# Mutating a minibinder against an mRNA interferase

The target is an mRNA interferase from the Patescibacteria group, possibly one domain of the full protein.

Target sequence: MKPGDIWIVHIPELGTHEQSGVRPAVIVASVTKTIVTIIPCTSNKAALRFPFTLSITPTEKNGLTSTSIALIFHIRAIDTSLLKKKAGELSKKDFASIKKEARKLIG

Starting binder, 86 residues: SAVLRRFRRYYARMVEIAVRHENGDPDEALRRVAAVLREMADIRDPEFREMMSRSYLLGRADEREEGIPLALAALQSLGRLVREDQ

This is the structural model for those sequences.
């Protein structure tokens, strides 16, 4: 499991209608053997109206089945037990786009 | 917007704390991140409050002590991500 991998994860979410469930996430870093930092994705294109989001187009290699919106301000560390299945890997170009958008979050 | 820039500055302070203390004293890093979160909690601007509510990190830290260590881990990961060879 490495930065830029796409995994299907179970995201528990309290207090919102849009963010719970099983969804793709981008692996950012392995923090420990049991803790990983991820950026979750949503299929809801309305998310693009918010800052710190970007669209990822499905490719054969990344394993996404539909256009997915990376929600960079939802970056979080989770227990690796919530990772269910590897879907694929982002291209170097798409992961570079993630980094560029993440730079905007921290100024 | 000015509110967005203010929010980003707080976020950047937390990332800097997390990266600077990566190999240092984790209790000090936790205390300093918690202090920034307390400053942010005092801001009453509704737009600022909305941005706070959208950030998973800030909501987790607001859920007390257990959330702050995970927030620190994510902040460290974010700092490393943006400082790579790209």
């Amino acid at each position: 499991m490495k930065p830029g991998d796409i995994w299907i994860v179970h995201i528990p979410e309290l207090g919102t209608h849009e963010q719970s469930g099983v969804r793709p996430a981008v692996i950012v870093a392995s923090v420990t053997k049991t803790i990983v930092t991820i950026i979750p994705c949503t299929s809801n294109k309305a998310a693009l109206r918010f800052p710190f989001t970007l669209s990822i187009t499905p490719t054969e290699k990344n394993g996404l089945t539909s256009t997915s919106i990376a929600l960079i301000f939802h970056i979080r560390a989770i227990d690796t037990s919530l990772l269910k299945k590897k879907a694929g890997e982002l291209s170097k170009k798409d992961f570079a786009s993630i980094k560029k958008e993440a730079r905007k979050l921290i100024g | 917007s000015a509110v967005l820039r203010r929010f980003r500055r707080y976020y950047a302070r937390m990332v800097e704390i997390a990266v600077r203390h990566e190999n240092g004293d984790p209790d000090e890093a936790l205390r300093r991140v918690a202090a920034v979160l307390r400053e942010m909690a005092d801001i009453r601007d509704p737009e600022f409050r909305e941005m706070m509510s959208r950030s998973y990190l800030l909501g987790r830290a607001d859920e007390r002590e257990e959330g702050i260590p995970l927030a620190l881990a994510a902040l460290q990961s974010l700092g490393r991500l943006v400082r790579e060879d790209q």

The site combines a helix near the target's C-terminus (Phe95 to Ile106), strand residues such as Val28, Val31 and Thr37, and loops carrying Phe50, Phe52 and Phe73 to Ile75. The binder meets it mainly with helices 1, 4 and 5.

Every structure and effect described here is predicted, and none comes from a binding measurement. Each candidate is compared with the baseline, the best design so far. Mutations and residues belong to the binder unless assigned to the target.

## S77E, L78K and L81M

Think of these mutations as a large downgrade to predicted binding. In the baseline, Ser77 hydrogen-bonds to target Thr37, Leu78 lies against target Ile75 and Ile106, and Leu81 against target Val28, Phe95 and Lys99. The candidate has no reliable docked structure. Placing charges on this largely nonpolar face is a plausible cause.

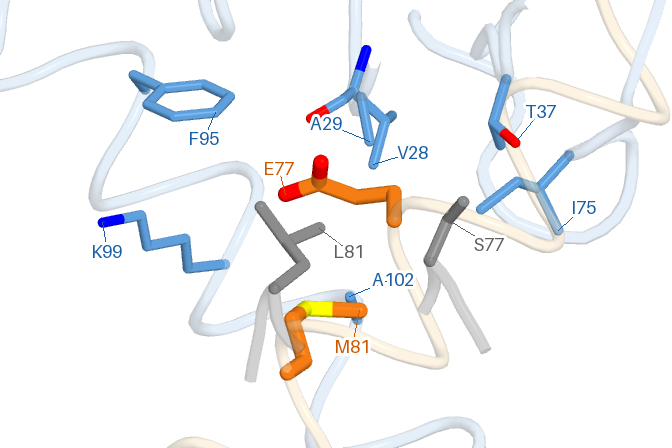
L81M and S77E overlaid on the baseline pose near target Val28, Thr37 and Phe95, with old side chains gray, new ones orange and target residues blue. The close-ups each come from a single predicted structure, whose polar contacts are dashed; the text follows the consensus of the predictions, so the two can differ.

## R8W, Y56W and S77M

Following these mutations, the binder is predicted to bind far more weakly. Trp8 replaces an arginine that hydrogen-bonds to the backbone of target Lys104, Trp56 adds bulk beside target His74 and Arg76, and Met77 lacks the hydroxyl that reaches target Thr37. No dependable complex emerges, so the effects cannot be separated.

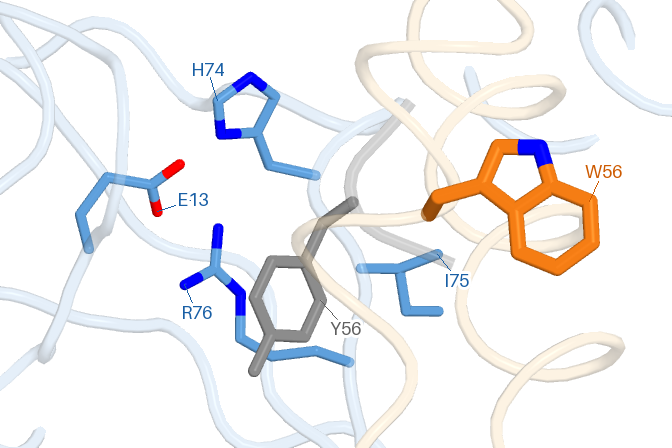
Y56W overlaid on the baseline pose near target His74, Ile75 and Arg76.

## Y11E, L57V and L78K

If these mutations were made, binding would probably be severely compromised. Tyr11, Leu57 and Leu78 together cover target Ile75, Leu105 and Ile106. The candidate's placement is uncertain, but two charges and a shorter side chain would be expected to suit this hydrophobic patch poorly.

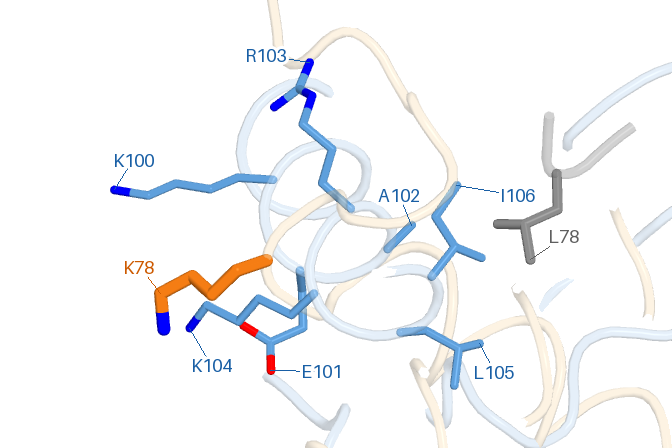
L78K overlaid on the baseline pose near target Ala102, Leu105 and Ile106.

## E50M and A74P

Think of this pair as an upgrade to predicted binding. Glu50 has no lasting contact, whereas Met50 rests on target Phe50. Ala74 touches only target Arg76, while Pro74 also reaches target Ile75 and Ala77. Proline is often tolerated in a helix's first turn, where this one sits. Elsewhere, Glu66 gains a hydrogen bond to target Thr34, and Glu84 loses its salt bridge to target Lys99.

The added nonpolar contact may explain the gain, though neither mutation is tested alone. Both enter the baseline.

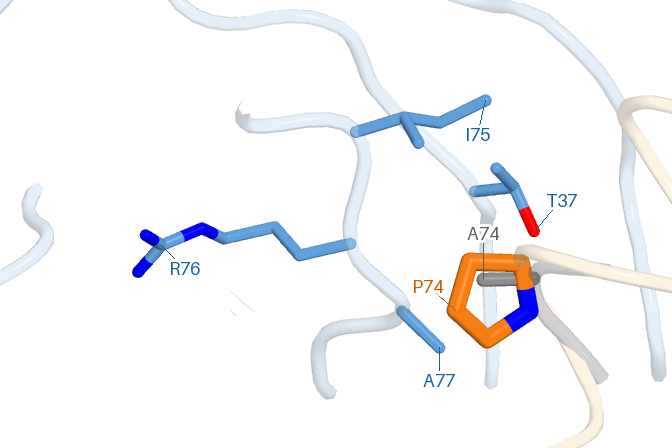
A74P beside target Thr37, Ile75, Arg76 and Ala77.

## L30A, M50E and P74A

With these mutations, the modelled binder holds the target more weakly. Position 30 makes no persistent contact as leucine or alanine. The two reversions give up the contacts with target Phe50, Ile75 and Ala77, which is consistent with the previous result.

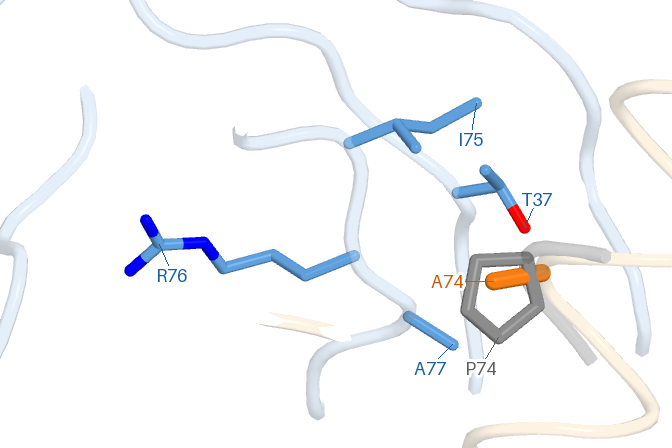
P74A beside target Ile75, Arg76 and Ala77.

## G79A

If G79A were made in this baseline, binding would probably be compromised. Glycine and alanine both merely graze target Ile106. Alanine usually stabilizes a helix better than glycine, and the contacts do not explain the loss.

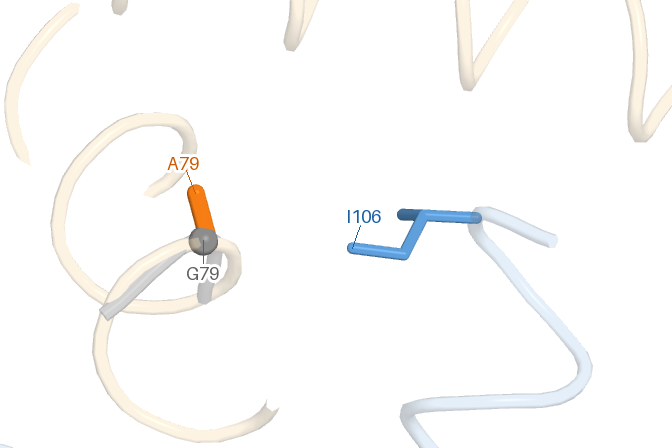
G79A near target Ile106.

## G59R

Think of G59R as a neutral mutation for predicted binding. Neither residue engages the target consistently from this position in helix 4, so the new charge appears to find no partner. The baseline keeps Gly59.

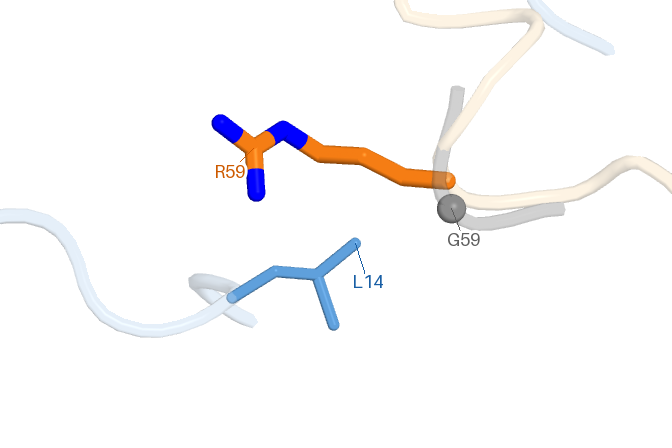
G59R with target Leu14 nearby.

## P74Y

Following P74Y, predicted binding is much weaker. The compact proline ring fits against target Ile75, Arg76 and Ala77, whereas tyrosine yields no trustworthy complex. As the only mutation, it accounts for the loss, perhaps because the space cannot hold an aromatic ring.

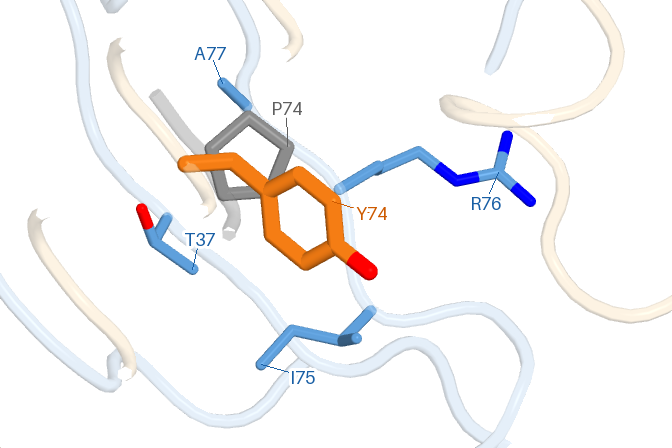
P74Y against target Thr37, Ile75, Arg76 and Ala77.

## L70I, P74E and D85S

Making these mutations would probably impair binding greatly. Position 70 shifts from target Ile35 to target Ala77. Glu74 hydrogen-bonds to the backbone of that alanine but loses contact with target Ile75. Ser85 gives up the aspartate's salt bridge with target Arg103 and its contact with target Lys99. The new hydrogen bond apparently cannot offset the combined losses.

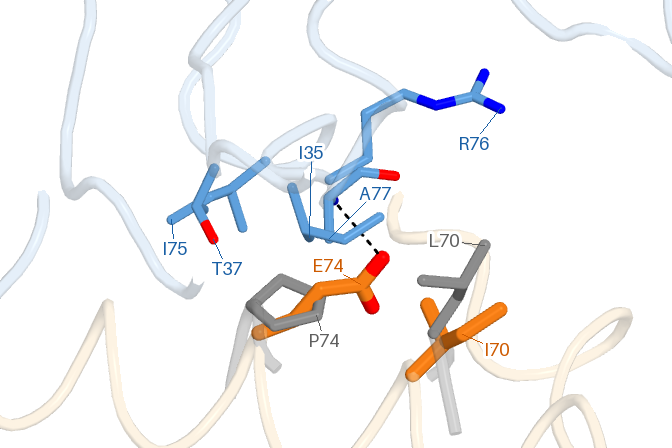
P74E and L70I near target Ile35, Ile75, Arg76 and Ala77.

## Y56F

Think of Y56F as a downgrade to predicted binding. Tyr56 lies against target His74 and Arg76, but Phe56 keeps neither contact. Only a hydroxyl is removed, which suggests that its reach or polarity helps seat the ring beside these polar side chains.

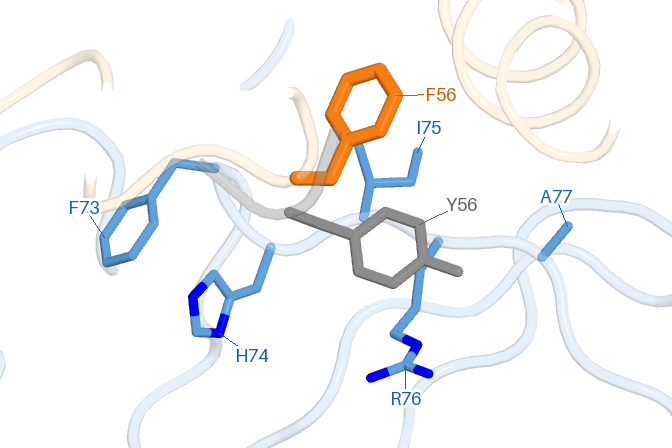
Y56F near target His74 and Arg76.

## L4K, E66S and L70E

After these mutations, the binder is expected to bind far less strongly. Lys4 retains the leucine's contacts with target Pro51 and Phe52. Ser66, however, loses the hydrogen bonds to target Thr32 and Thr34, and Glu70 leaves target Ile35, as do Glu65 and Ile68. The loosening of this edge of the interface may be responsible.

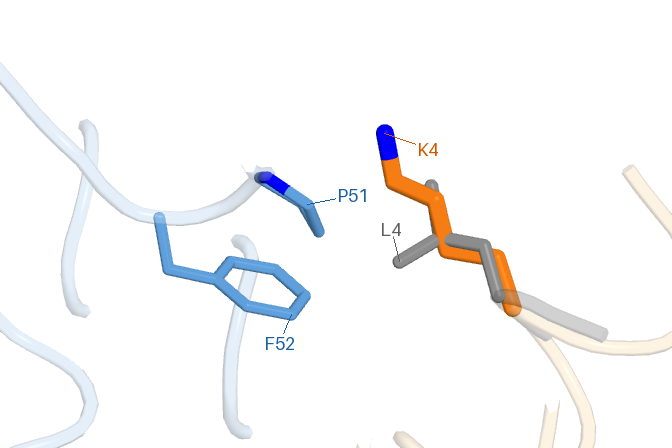
L4K beside target Pro51 and Phe52.

## R9P, P74A and G79A

If these mutations were made, binding would probably suffer. Ala74 again reaches only target Arg76, and Ala79 loses even the glycine's faint contact with target Ile106. Position 9 stays away from the target, but a proline there could distort helix 1. Any of the three may contribute.

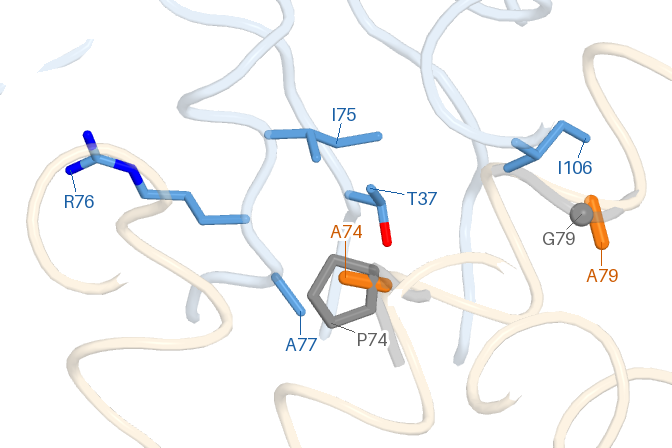
P74A and G79A with target Ile75, Arg76, Ala77 and Ile106.

## R8D, L70W and S77L

Think of this set as a major downgrade to predicted binding. Asp8 cannot donate the arginine's hydrogen bond to the backbone of target Lys104, Leu77 cannot hydrogen-bond to target Thr37, and Trp70 adds bulk beside target Ile35. These explanations are tentative, because the candidate does not dock convincingly.

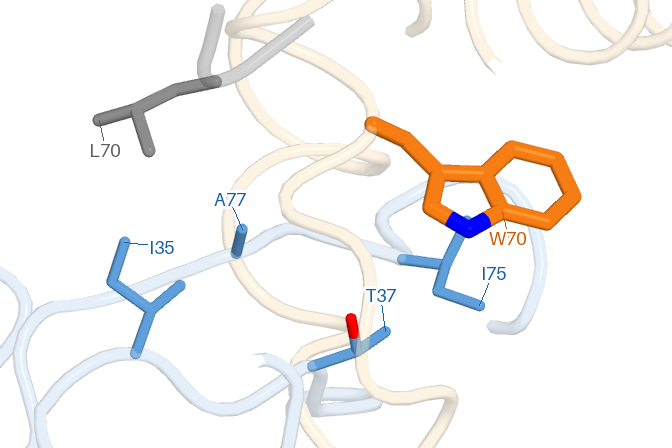
L70W overlaid on the baseline pose near target Ile35 and Ala77.

## A12Q

Following A12Q, the binder is predicted to bind more weakly. Both residues touch target Ile106, so no lost contact explains the result. A long polar side chain may simply be a poorer neighbor for isoleucine than a small nonpolar one.

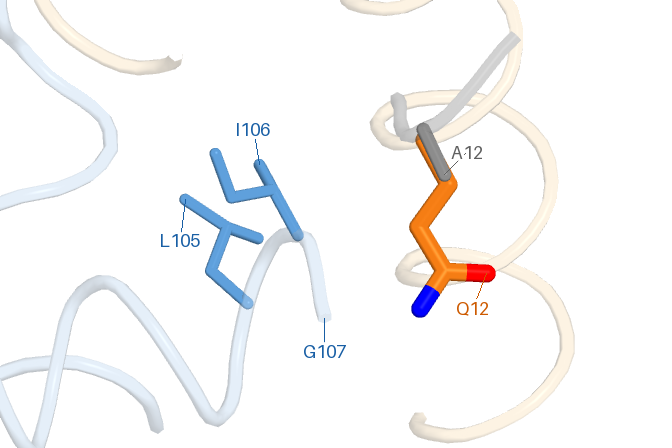
A12Q near target Leu105, Ile106 and Gly107.

## Y11F and I68K

Were this pair introduced, binding would probably be badly compromised. Phe11 removes the hydroxyl from a ring lying on target Leu105, and Lys68 puts a charge where isoleucine meets target Ile35. The model finds no credible placement, and either mutation could be the cause.

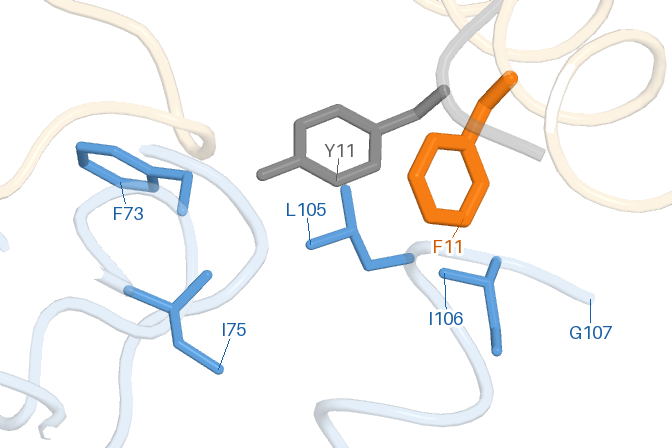
Y11F overlaid on the baseline pose near target Phe73, Leu105 and Ile106.

## A12V, R64M and S77H

Think of these mutations as an upgrade to predicted binding. Val12 keeps the contact with target Ile106 using a larger nonpolar group. His77 preserves the hydrogen bond to target Thr37 and extends to target Ala29. Position 64 has no regular contact before or after.

The surroundings adjust too. Phe7 now meets target Phe73 and Leu105, and Tyr11 hydrogen-bonds to the backbone of target Phe73. Leu4 leaves target Phe52, while Arg54 releases target Phe50 and His74. Credit belongs to the set, and all three mutations join the baseline.

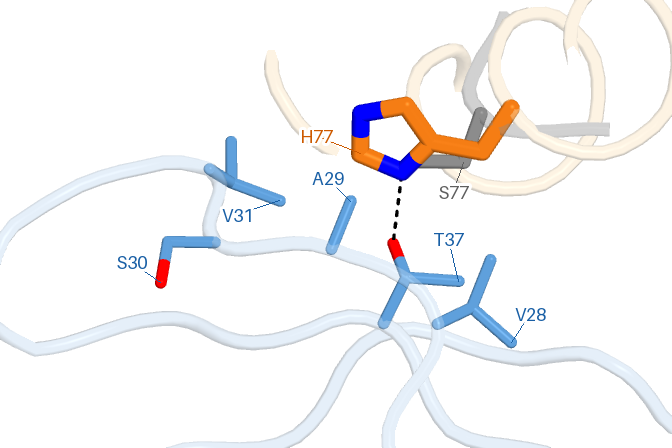
S77H beside target Ala29, Val31 and Thr37.

## L4I, H77Q and L81A

With these mutations, modelled binding becomes much weaker. Ile4 still touches target Pro51. Gln77 retains the hydrogen bond to target Thr37 but loses the ring's packing on it and on target Ala29. Ala81 is too short to cover target Val28, Phe95 and Lys99. The lost packing on helix 5 is a likely cause, and the hydrogen bond does not rescue it.

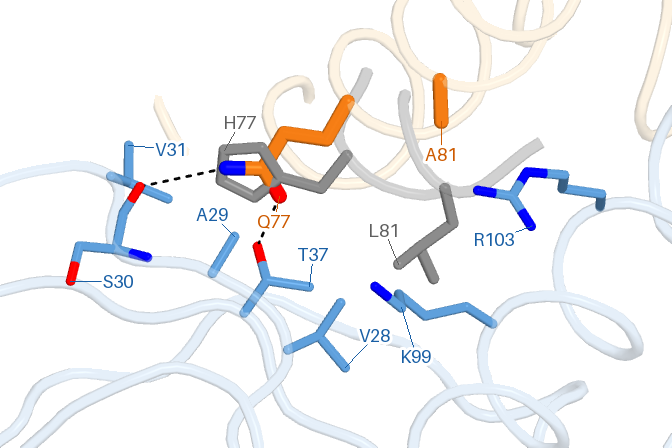
H77Q and L81A near target Val28, Ala29, Thr37 and Lys99.

## G79A with Val12, Met64 and His77

If G79A were made in the present baseline, binding would probably be improved. Position 79 still only brushes target Ile106, so the contacts offer no explanation. The same mutation is unfavorable in the earlier baseline, suggesting that its effect depends on the surrounding sequence. Ala79 is carried forward.

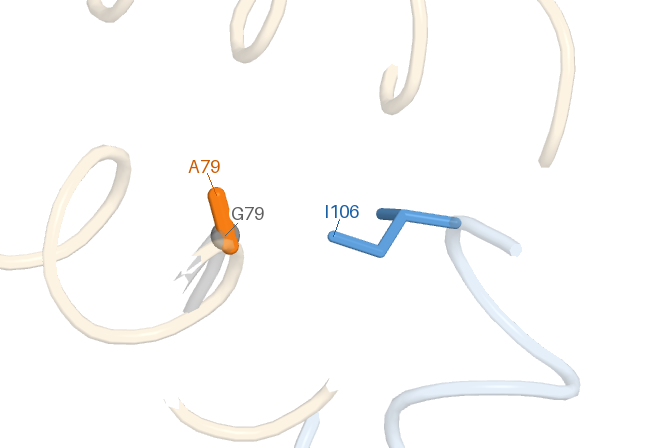
G79A near target Ile106.

## R49Q

Think of R49Q as neutral for predicted binding. Neither side chain makes a sustained target contact from helix 3, so the charge seems to matter little. The baseline keeps Arg49.

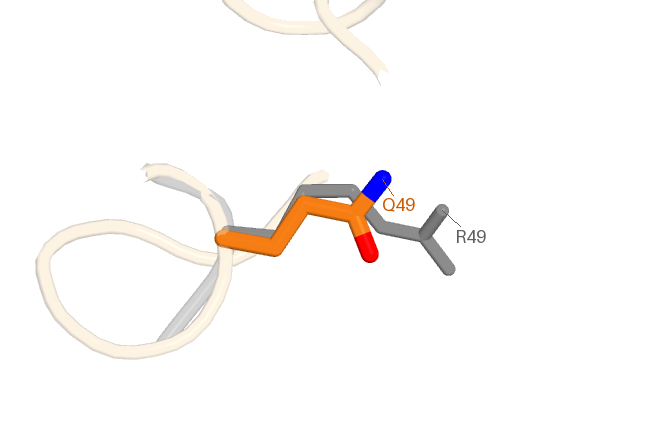
R49Q, with no target residue close enough to be drawn.

## The final design

The best design carries A12V, E50M, R64M, A74P, S77H and G79A. It is predicted to bind far better than the starting binder, and its interface is modelled with confidence.

Final sequence: SAVLRRFRRYYVRMVEIAVRHENGDPDEALRRVAAVLREMADIRDPEFRMMMSRSYLLGRADEMEEGIPLALAPLQHLARLVREDQ

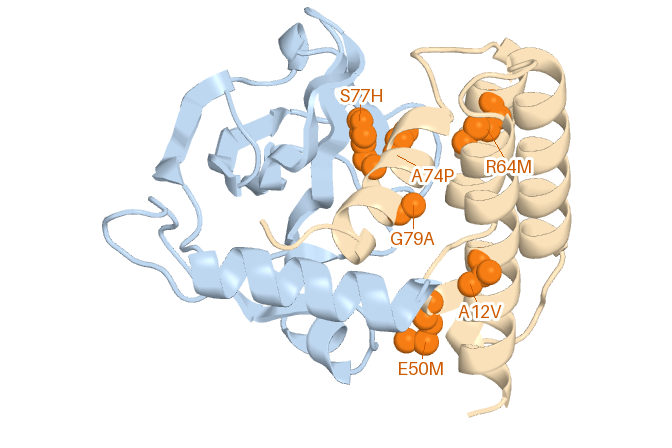
The final complex, with the target pale blue, the binder pale orange and side chains that differ from the start as orange spheres.

## What this target wants from a binder

The predictions favor broad nonpolar coverage from helix 5. Compact Pro74 fits against target Ile75 to Ala77, and His77 both hydrogen-bonds to target Thr37 and lies on target Ala29 and Val31. Aliphatic Leu78 and Val82 cover target Ala102 and Ile106, while Leu81 reaches target Val28 and Phe95.

On helix 1, the favored design places Val12 and Val15 against target Ile106, and Phe7 and Tyr11 against target Phe73 and Leu105. Tyr11 and Arg8 also donate hydrogen bonds to the target backbone. Met50 and Met51 supply flexible nonpolar contact with the loop around target Phe50, and position 56 prefers tyrosine to phenylalanine beside target His74. At the rim, Glu63 pairs with target Arg76.

Single mutations argue against tyrosine at 74, glutamine at 12 and removing the hydroxyl at 56. Combined mutations argue, less decisively, against charges at 11, 68, 70, 77 and 78, against replacing Arg8 and against shortening Leu81. Positions 49 and 59 tolerate the substitutions tried, while the predicted preference at 79 depends on the rest of the sequence.